Scientist: The target is an OmpA family protein from Bacteroidales, possibly a single domain of it: MFYSDNFSFKGNFSKTEPYLKDVPLLPIKVGETIVLKNIFYDFNSYQLKSESKIELNRLVGFLVQYPSVKIEISGHTDNVGSEEYNLSLSENRAKEVANYLINSGISAERLTSKGYGFTKPVSGNETEEDRSQNRRTEITIISK

The starting nanobody, numbered sequentially along its chain, is: EVQLVESGGGLVQAGGSLRLSCVASGIGANLDFMAWYRQPPGNERDWVATIVDDRTLYADSVKGRFTVSRDNAKNTLYLQMNSLEPEDTATYYCWDYDREIWGQGTLVTVSS

Computed backbone of the complex, before any changes:
């Protein structure tokens, strides 16, 4: 489990407890899903915005610190557009996140990317505020 | 503003060694989460090694030959390169993950 809205991977870890020195965290659990709140894309694009690198770099640090951890990267959209379009967009967005991690030295075998389109909303889709909550990327711990 | 400056590149014969340095300067500079990348001529920038706290990670192509280390008192990141091969010819960059900055690069040329 990660503390706060963002990942924090800075600090020293004890060799017996995988906690960050700056923020005490509960042990990481298999099956836990974490929303990456600062992953940004241009409209109708799967290209990552430069602002997303902060969050992705924190994830790189986590994966280096815990070399046995495997994750799923899950893409989600709001309900604007066809289901087929949004499945493809969300899958490509998840793949771009995976590619960033691979280019940072994380083994591809540790990463699974999947697009869910708009099939798993966390908010309504009636307002822009609600739609923005559904436009998200999630990380699920598959094994540790 | 933190800046990274690499040095130590040059021409070396195959089988030789070089040590690259990356000096971090500026208020708030630290080496907590750093990497080395390299860009071979005409190619994209490739990951070489990462150091975060007490952990290191290396690309398969350099394992056993390259070692990353740092001297926090000097704010300097090192890449010791041994058993160099012509395929190691590239411009080498240090990267600061926390600050998202690159150094200017230092050229390493390995001749056969």
């Amino acid at each position: 489990m990660f503390y706060s809205d963002n990942f924090s991977f800075k600090g020293n870890f004890s060799k017996t407890e995988p906690y960050l020195k700056d923020v005490p965290l509960l042990p990481i659990k298999v099956g836990e899903t974490i929303v990456l709140k600062n992953i940004f894309y241009d409209f109708n694009s799967y290209q990552l915005k430069s602002e997303s690198k902060i969050e992705l770099n924190r994830l790189v640090g986590f994966l280096v610190q815990y070399p046995s951890v495997k994750i799923e990267i899950s893409g989600h959209t709001d309900n604007v557009g066809s289901e087929e379009y949004n499945l493809s967009l969300s899958e490509n967005r998840a793949k771009e996140v995976a590619n960033y991690l691979i280019n940072s030295g994380i083994s591809a075998e540790r990463l699974t990317s999947k697009g869910y389109g708009f099939t798993k909303p966390v908010s309504g889709n009636e307002t822009e505020e609600d739609r923005s909550q559904n436009r998200r990327t999630e990380i699920t711990i598959i094994s540790k | 503003e933190v800046q990274l400056v690499e040095s130590g590149g040059g021409l070396v014969q195959a089988g030789g060694s070089l040590r690259l340095s990356c000096v971090a300067s500026g208020i708030g500079a630290n080496l907590d989460f750093m990497a080395w990348y390299r860009q071979p001529p005409g190619n994209e920038r490739d990951w070489v090694a990462t150091i975060v706290d007490d952990r290191t990670l290396y690309a398969d192509s350099v394992k056993g030959r390259f070692t990353v280390s740092r001297d926090n008192a000097k704010n300097t990141l090192y890449l010791q390169m041994n058993s160099l091969e012509p395929e190691d010819t590239a411009t080498y960059y240090c990267w600061d993950y926390d600050r998202e900055i690159w150094g200017q690069g230092t050229l390493v040329t390995v001749s056969s």

Colleague: All structures and effects on binding here are model predictions, not laboratory measurements.

Scientist: The first round makes Arg55Ile in CDR2, with Asp98Glu and Glu100Gln in CDR3. On the target, Arg55 rests against Val64, Gln65 and Pro67 and hydrogen-bonds to the Gln65 backbone. Asp98 forms a salt bridge with Lys10, and Glu100 contacts Lys53 and Ile54, bonding to the latter's backbone. What happens?

Colleague: The set is predicted to diminish binding sharply, leaving no reliable pose. Disturbing several polar contacts at once may be too much. The starting design remains the template, our running best.

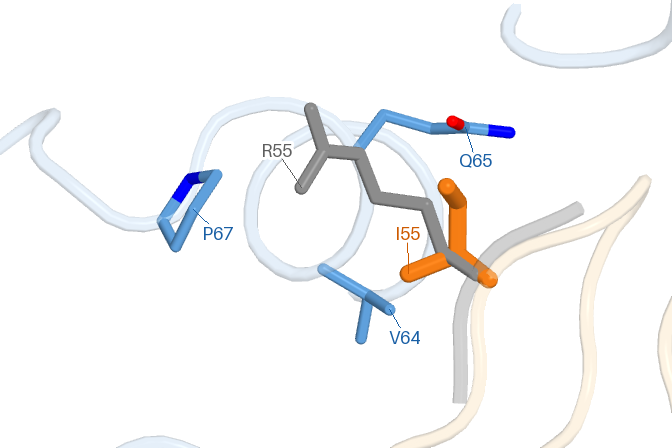
Arg55Ile, overlaid on the earlier pose near target Val64, Gln65 and Pro67, with the old side chain gray, the new one orange and target residues blue. Each close-up shows one of several predicted models, with close polar atoms joined by dashes; some don't hold up in repeat predictions, and the text doesn't count them.

Scientist: What about Asp53Met and Glu100His? Asp53, in CDR2, hydrogen-bonds to target Gln65, and Glu100 lies against target Lys53 and Ile54.

Colleague: That pair is computed to be very unfavorable. The model cannot place the nanobody with confidence, so neither replacement can be singled out.

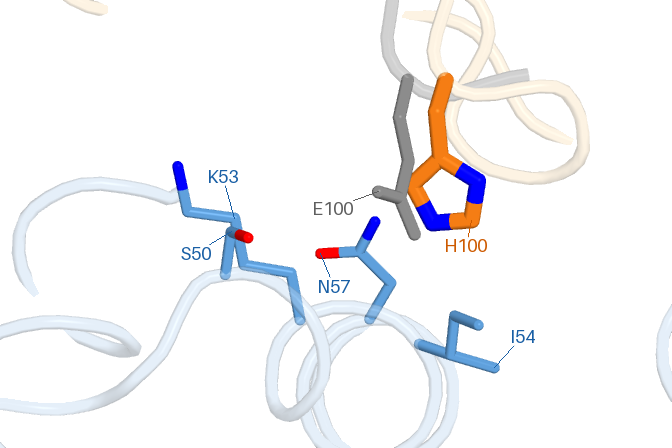
Glu100His beside target Ser50, Lys53, Ile54 and Asn57.

Scientist: Next are Phe33Gln and Tyr97Leu. Phe33, in CDR1, covers target Val60 and Gly61. Tyr97, in CDR3, contacts target Asn57, Val60 and Ser104, and its backbone hydrogen-bonds to Asn57.

Colleague: This is expected to be a much weaker binder, with no settled pose. Both rings around Val60 go, plausibly removing important hydrophobic cover.

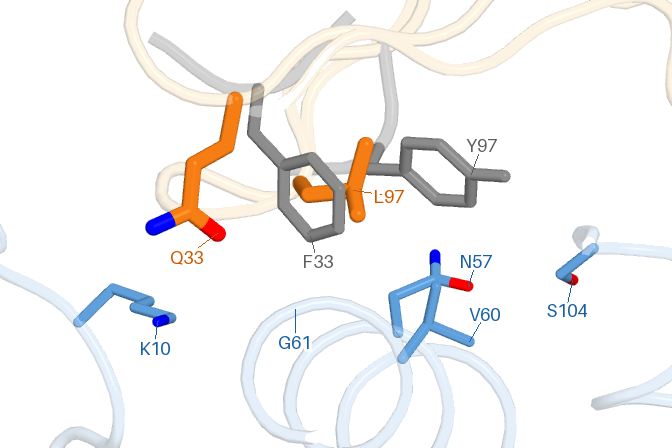
Tyr97Leu and Phe33Gln with target Lys10, Asn57, Val60, Gly61 and Ser104.

Scientist: And Asp53Tyr with Tyr97Arg, changing the partner of target Gln65 and the ring on target Val60?

Colleague: Together they are predicted to diminish binding greatly, and the docking becomes uncertain. A flexible, charged arginine may be poor cover for valine, though it isn't tested alone.

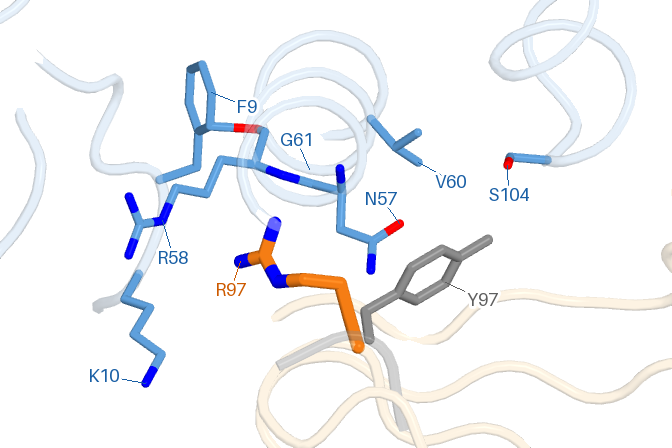
Tyr97Arg, overlaid on the earlier pose near target Asn57, Arg58, Val60 and Ser104.

Scientist: Arg55Lys and Glu100Asp keep both charges. The old residues contact the target at Val64, Gln65 and Pro67, and at Lys53 and Ile54, respectively.

Colleague: Predicted binding is about the same, so the template stays. Lys55 only grazes Val64 and Gln65, while Asp100 forms a salt bridge with target Lys53, and Phe33 gains target Asn57. Gains and losses may cancel.

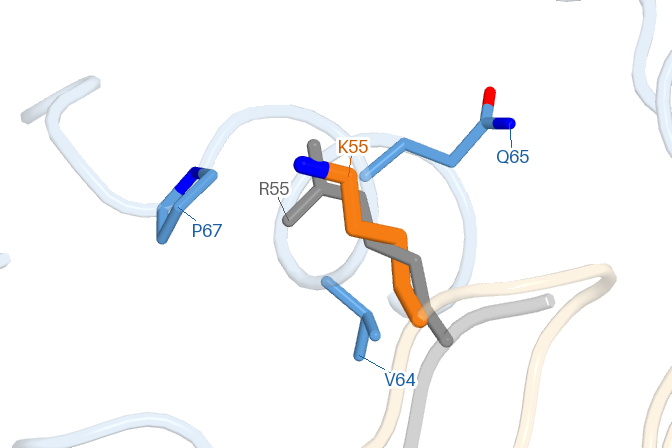
Arg55Lys beside target Val64, Gln65 and Pro67.

Scientist: Suppose Asp53Tyr joins Arg55Lys. Both old residues hydrogen-bond to target Gln65.

Colleague: The combination is computed to be favorable and becomes the template. Tyr53 lies against Gln65, Lys55 lightly touches Val64 and Gln65, and Phe33 reaches Asn57. Those hydrogen bonds appear dispensable. Shedding an acid at the interface may help, but the replacements share the credit.

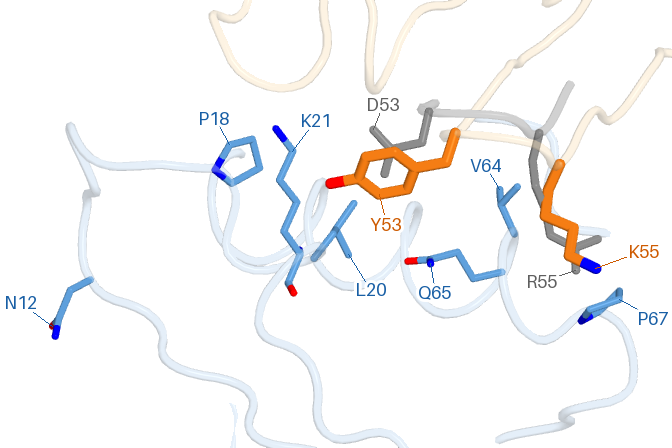
Asp53Tyr and Arg55Lys with target residues including Val64, Gln65 and Pro67.

Scientist: Now Tyr53Ile and Tyr97Ile. Tyr53 leans on target Gln65. Tyr97 keeps its contacts and here also hydrogen-bonds to the backbone of target Ser104.

Colleague: A far weaker binder is expected, and no dependable pose emerges. A short, branched isoleucine may not span the surface that ring 97 covers, although position 53 could contribute.

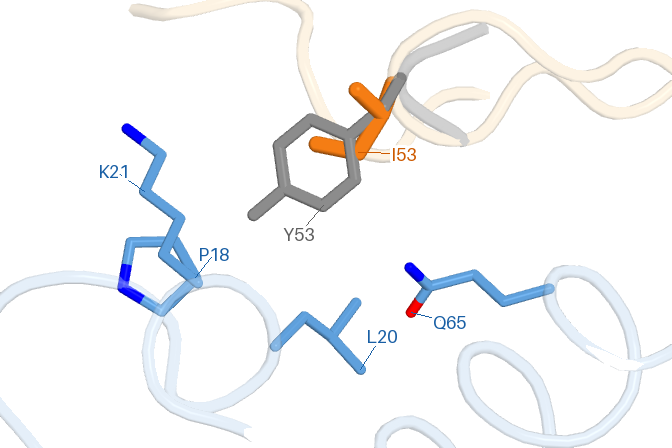
Tyr53Ile, overlaid on the earlier pose near target Pro18, Leu20, Lys21 and Gln65.

Scientist: What does Leu57Thr do alone? This CDR2 leucine sits against target Val64.

Colleague: It is computed to be roughly neutral and isn't kept. The smaller threonine just brushes Val64, suggesting that close contact here adds little.

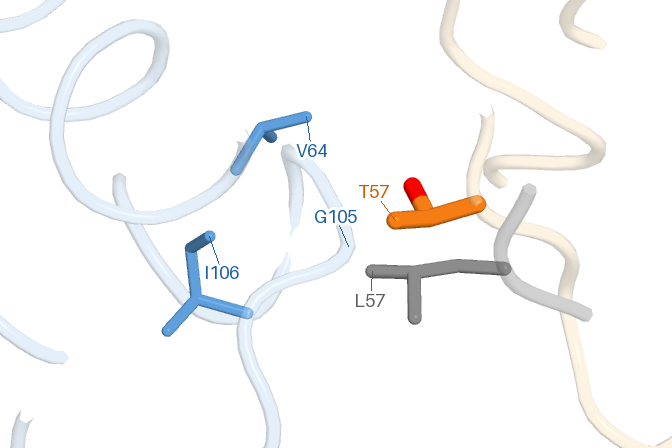
Leu57Thr beside target Val64, Gly105 and Ile106.

Scientist: Take Val52Tyr, Tyr53Trp and Leu57Phe, all in CDR2. Val52 touches target Val64 and Gln65, Tyr53 touches Gln65, and Leu57 touches Val64.

Colleague: They are predicted to diminish binding severely, with no trustworthy placement. Enlarging all these side chains may crowd that end of the target helix.

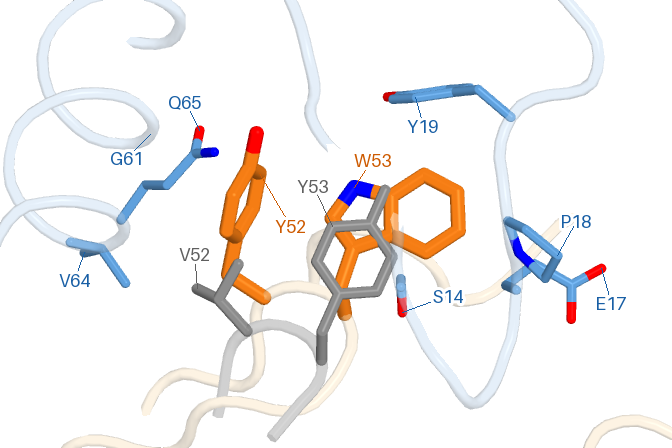
Tyr53Trp and Val52Tyr with target residues including Gly61, Val64 and Gln65.

Scientist: How about Phe33Met and Asp98Glu? Phe33 covers target Asn57, Val60 and Gly61, while Asp98 has no persistent contact in this template.

Colleague: Little change in binding is predicted, and the template stands. Met33 skims Asn57 and Gly61, Glu98 finds no steady partner, and Tyr97 loses its packing against Ser104. Apparently position 33 can manage with a flexible hydrophobic chain.

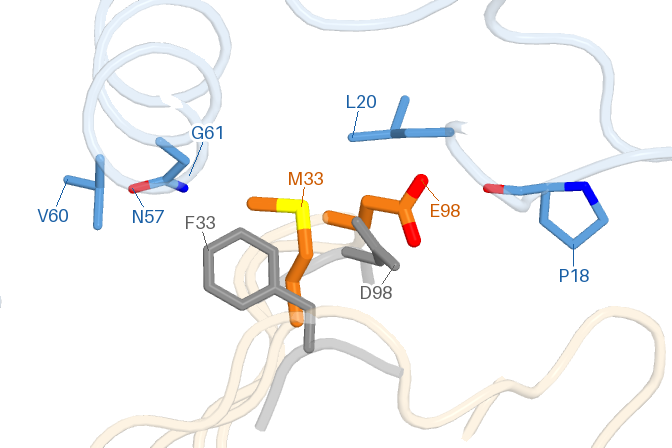
Phe33Met and Asp98Glu with target Pro18, Leu20, Asn57, Val60 and Gly61.

Scientist: Then Glu100Ile, alone. The glutamate contacts target Lys53 and Ile54 and hydrogen-bonds to the Ile54 backbone.

Colleague: This replacement is predicted to boost binding, and it enters the template. Ile100 meets the same residues without the hydrogen bond. A nonpolar chain likely suits Ile54 and the hydrocarbon stem of Lys53, and it avoids the cost of stripping water from a carboxylate.

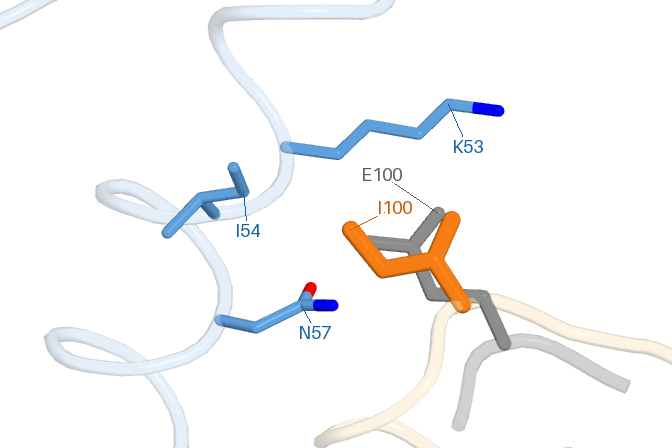
Glu100Ile beside target Lys53, Ile54 and Asn57.

Scientist: And Val52Leu, at the residue touching target Val64 and Gln65?

Colleague: It is computed to be strongly unfavorable, with no convincing pose. The extra carbon may not fit this particular arrangement, but there are no contacts to confirm that.

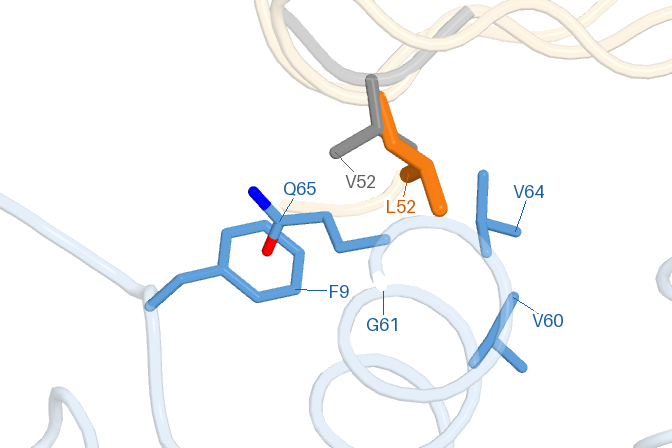
Val52Leu, overlaid on the earlier pose near target Val60, Gly61, Val64 and Gln65.

Scientist: What if Val52Leu comes with Tyr97Phe? Besides changing that contact, it removes the hydroxyl from the ring on target Asn57, Val60 and Ser104.

Colleague: The pair is expected to be a much weaker binder, again without a clear pose. Val52Leu does that alone, so we learn little about Phe97.

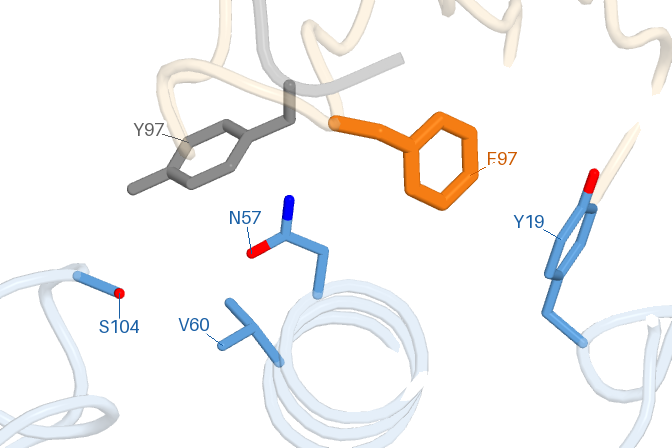
Tyr97Phe beside target Tyr19, Asn57, Val60 and Ser104.

Scientist: The next round combines Leu57Phe, Tyr97Phe and Ile100Val. Leu57 now only grazes target Val64 and Gly105, Tyr97 sits as before, and Ile100 rests on target Lys53 and Ile54.

Colleague: These are predicted to diminish binding greatly, and the placement is unresolved. Added bulk at 57 or shorter reach at 100 might matter, but the effects can't be separated.

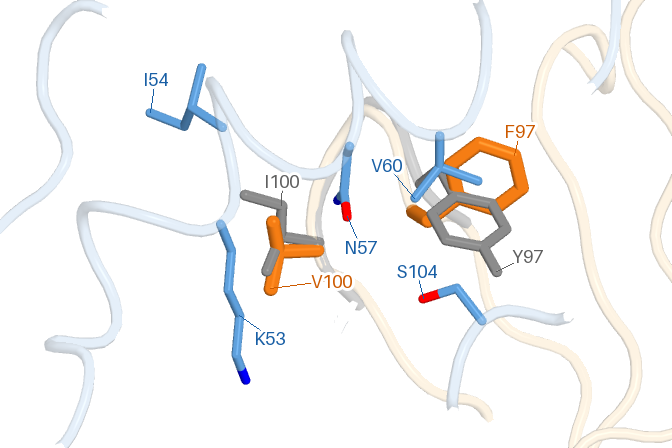
Tyr97Phe and Ile100Val, overlaid on the earlier pose near target Lys53, Ile54, Asn57, Val60 and Ser104.

Scientist: Consider Thr56Val with Tyr97Phe. Thr56, in CDR2, has no steady contact, and Tyr97 spans target Asn57, Val60 and Ser104.

Colleague: This one is computed to be unfavorable, though less drastically. The pose shifts, and Val56 finds no lasting partner. Phe97 keeps its backbone bond and packing with Asn57, plus Val60, but loses Ser104. Phe33 comes away from Asn57 and Val60, and the thinner coverage may explain the decline.

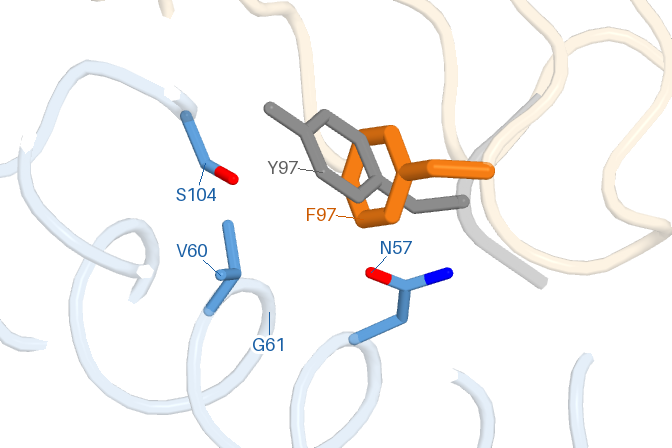
Tyr97Phe beside target Asn57, Val60, Gly61 and Ser104.

Scientist: What of Val52Ile, Tyr53Gln and Tyr97Arg? On the target, the old residues contact Val64 and Gln65, Gln65 alone, and the patch around Val60, respectively.

Colleague: A far weaker binder is expected, with no secure pose. Every variant lacking a ring at 97 has fared this way, although each carries other replacements too.

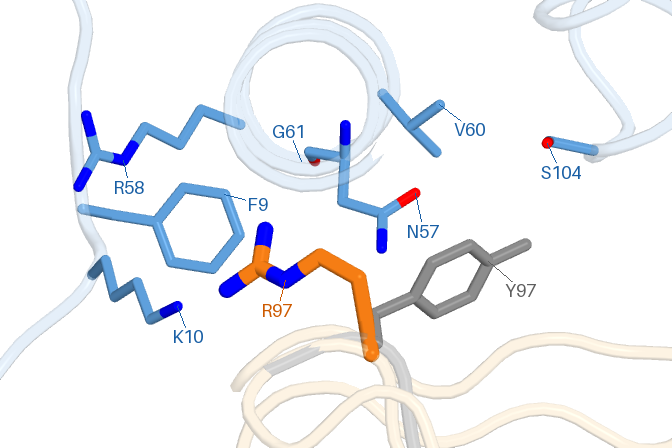
Tyr97Arg, overlaid on the earlier pose near target Asn57, Arg58, Val60 and Ser104.

Scientist: Tyr53Gly removes the side chain lying on target Gln65. What follows?

Colleague: Binding is predicted to stay about level, so Tyr53 remains. Gly53 has no steady contact, and Phe33 loses Asn57. The ring seems inessential, which hints that its earlier contribution, if any, came from displacing aspartate.

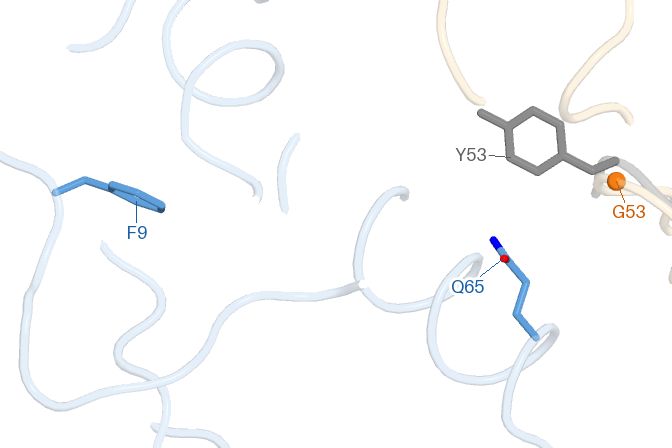
Tyr53Gly with target Phe9 and Gln65.

Scientist: Now Leu31Thr, Val52Leu and Tyr97Phe. Leu31, in CDR1, has no steady contact. Val52 touches target Val64 and Gln65, and Tyr97 touches target Asn57, Val60 and Ser104.

Colleague: The trio is predicted to boost binding and becomes the template. In a shifted pose, Leu52 sits on Gly61 and Val64, and Lys55 settles against Val64 and Gln65. Phe97 keeps the tyrosine's contacts, while Phe33 loses Asn57. Only Leu31Thr separates this from the very unfavorable Val52Leu and Tyr97Phe pair, yet Thr31 has no steady contact either. It may reshape CDR1 so the others fit, but the contacts don't show how.

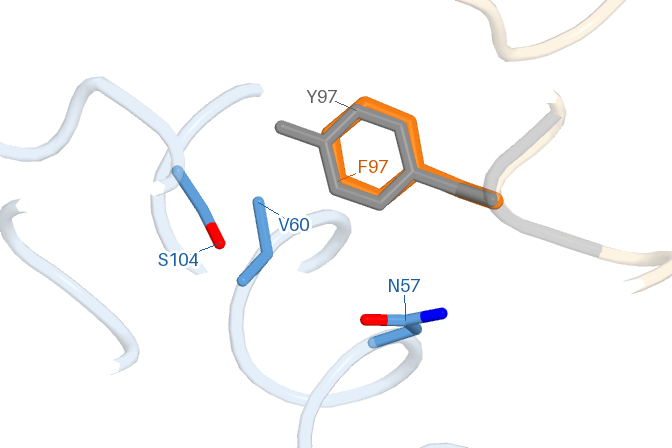
Tyr97Phe, with the old binder overlaid on the new pose, near target Asn57, Val60 and Ser104.

Scientist: Which design is best overall?

Colleague: That last template, which is expected to be a much stronger binder than the start and has a confidently modelled interface. It carries Leu31Thr, Val52Leu, Asp53Tyr, Arg55Lys, Tyr97Phe and Glu100Ile: EVQLVESGGGLVQAGGSLRLSCVASGIGANTDFMAWYRQPPGNERDWVATILYDKTLYADSVKGRFTVSRDNAKNTLYLQMNSLEPEDTATYYCWDFDRIIWGQGTLVTVSS

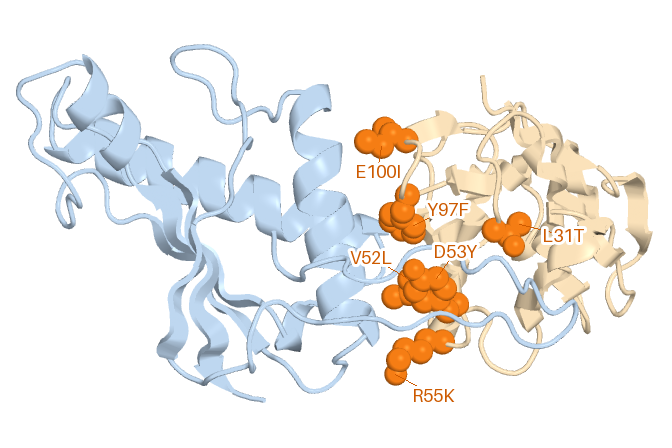
The final complex, with the target pale blue, the binder pale orange and side chains that differ from the start as orange spheres.

Scientist: So what does this target want from a binder?

Colleague: The predictions favor largely nonpolar cover along its helix from Lys53 to Gln65. That means an aromatic ring at binder 97 over Val60, with a backbone hydrogen bond to Asn57, and isoleucine at 100 against target Lys53 and Ile54. Phe33 covers Val60 and Gly61, though methionine is tolerated. Binder 52 suits a modest aliphatic chain by Val64, with leucine favored only alongside Thr31 and Phe97, and Lys55 lies on Val64 and Gln65.

Framework residues, never varied here, complete the interface: Tyr37 hydrogen-bonds to the backbone of target Asn103, and Trp47 rests on Ser104 and Gly105. Binder 53 and 57 tolerate smaller side chains. The predictions argue against combinations that remove the ring at 97 or load CDR2 with bulky aromatics, and against assuming a replacement behaves the same in every background.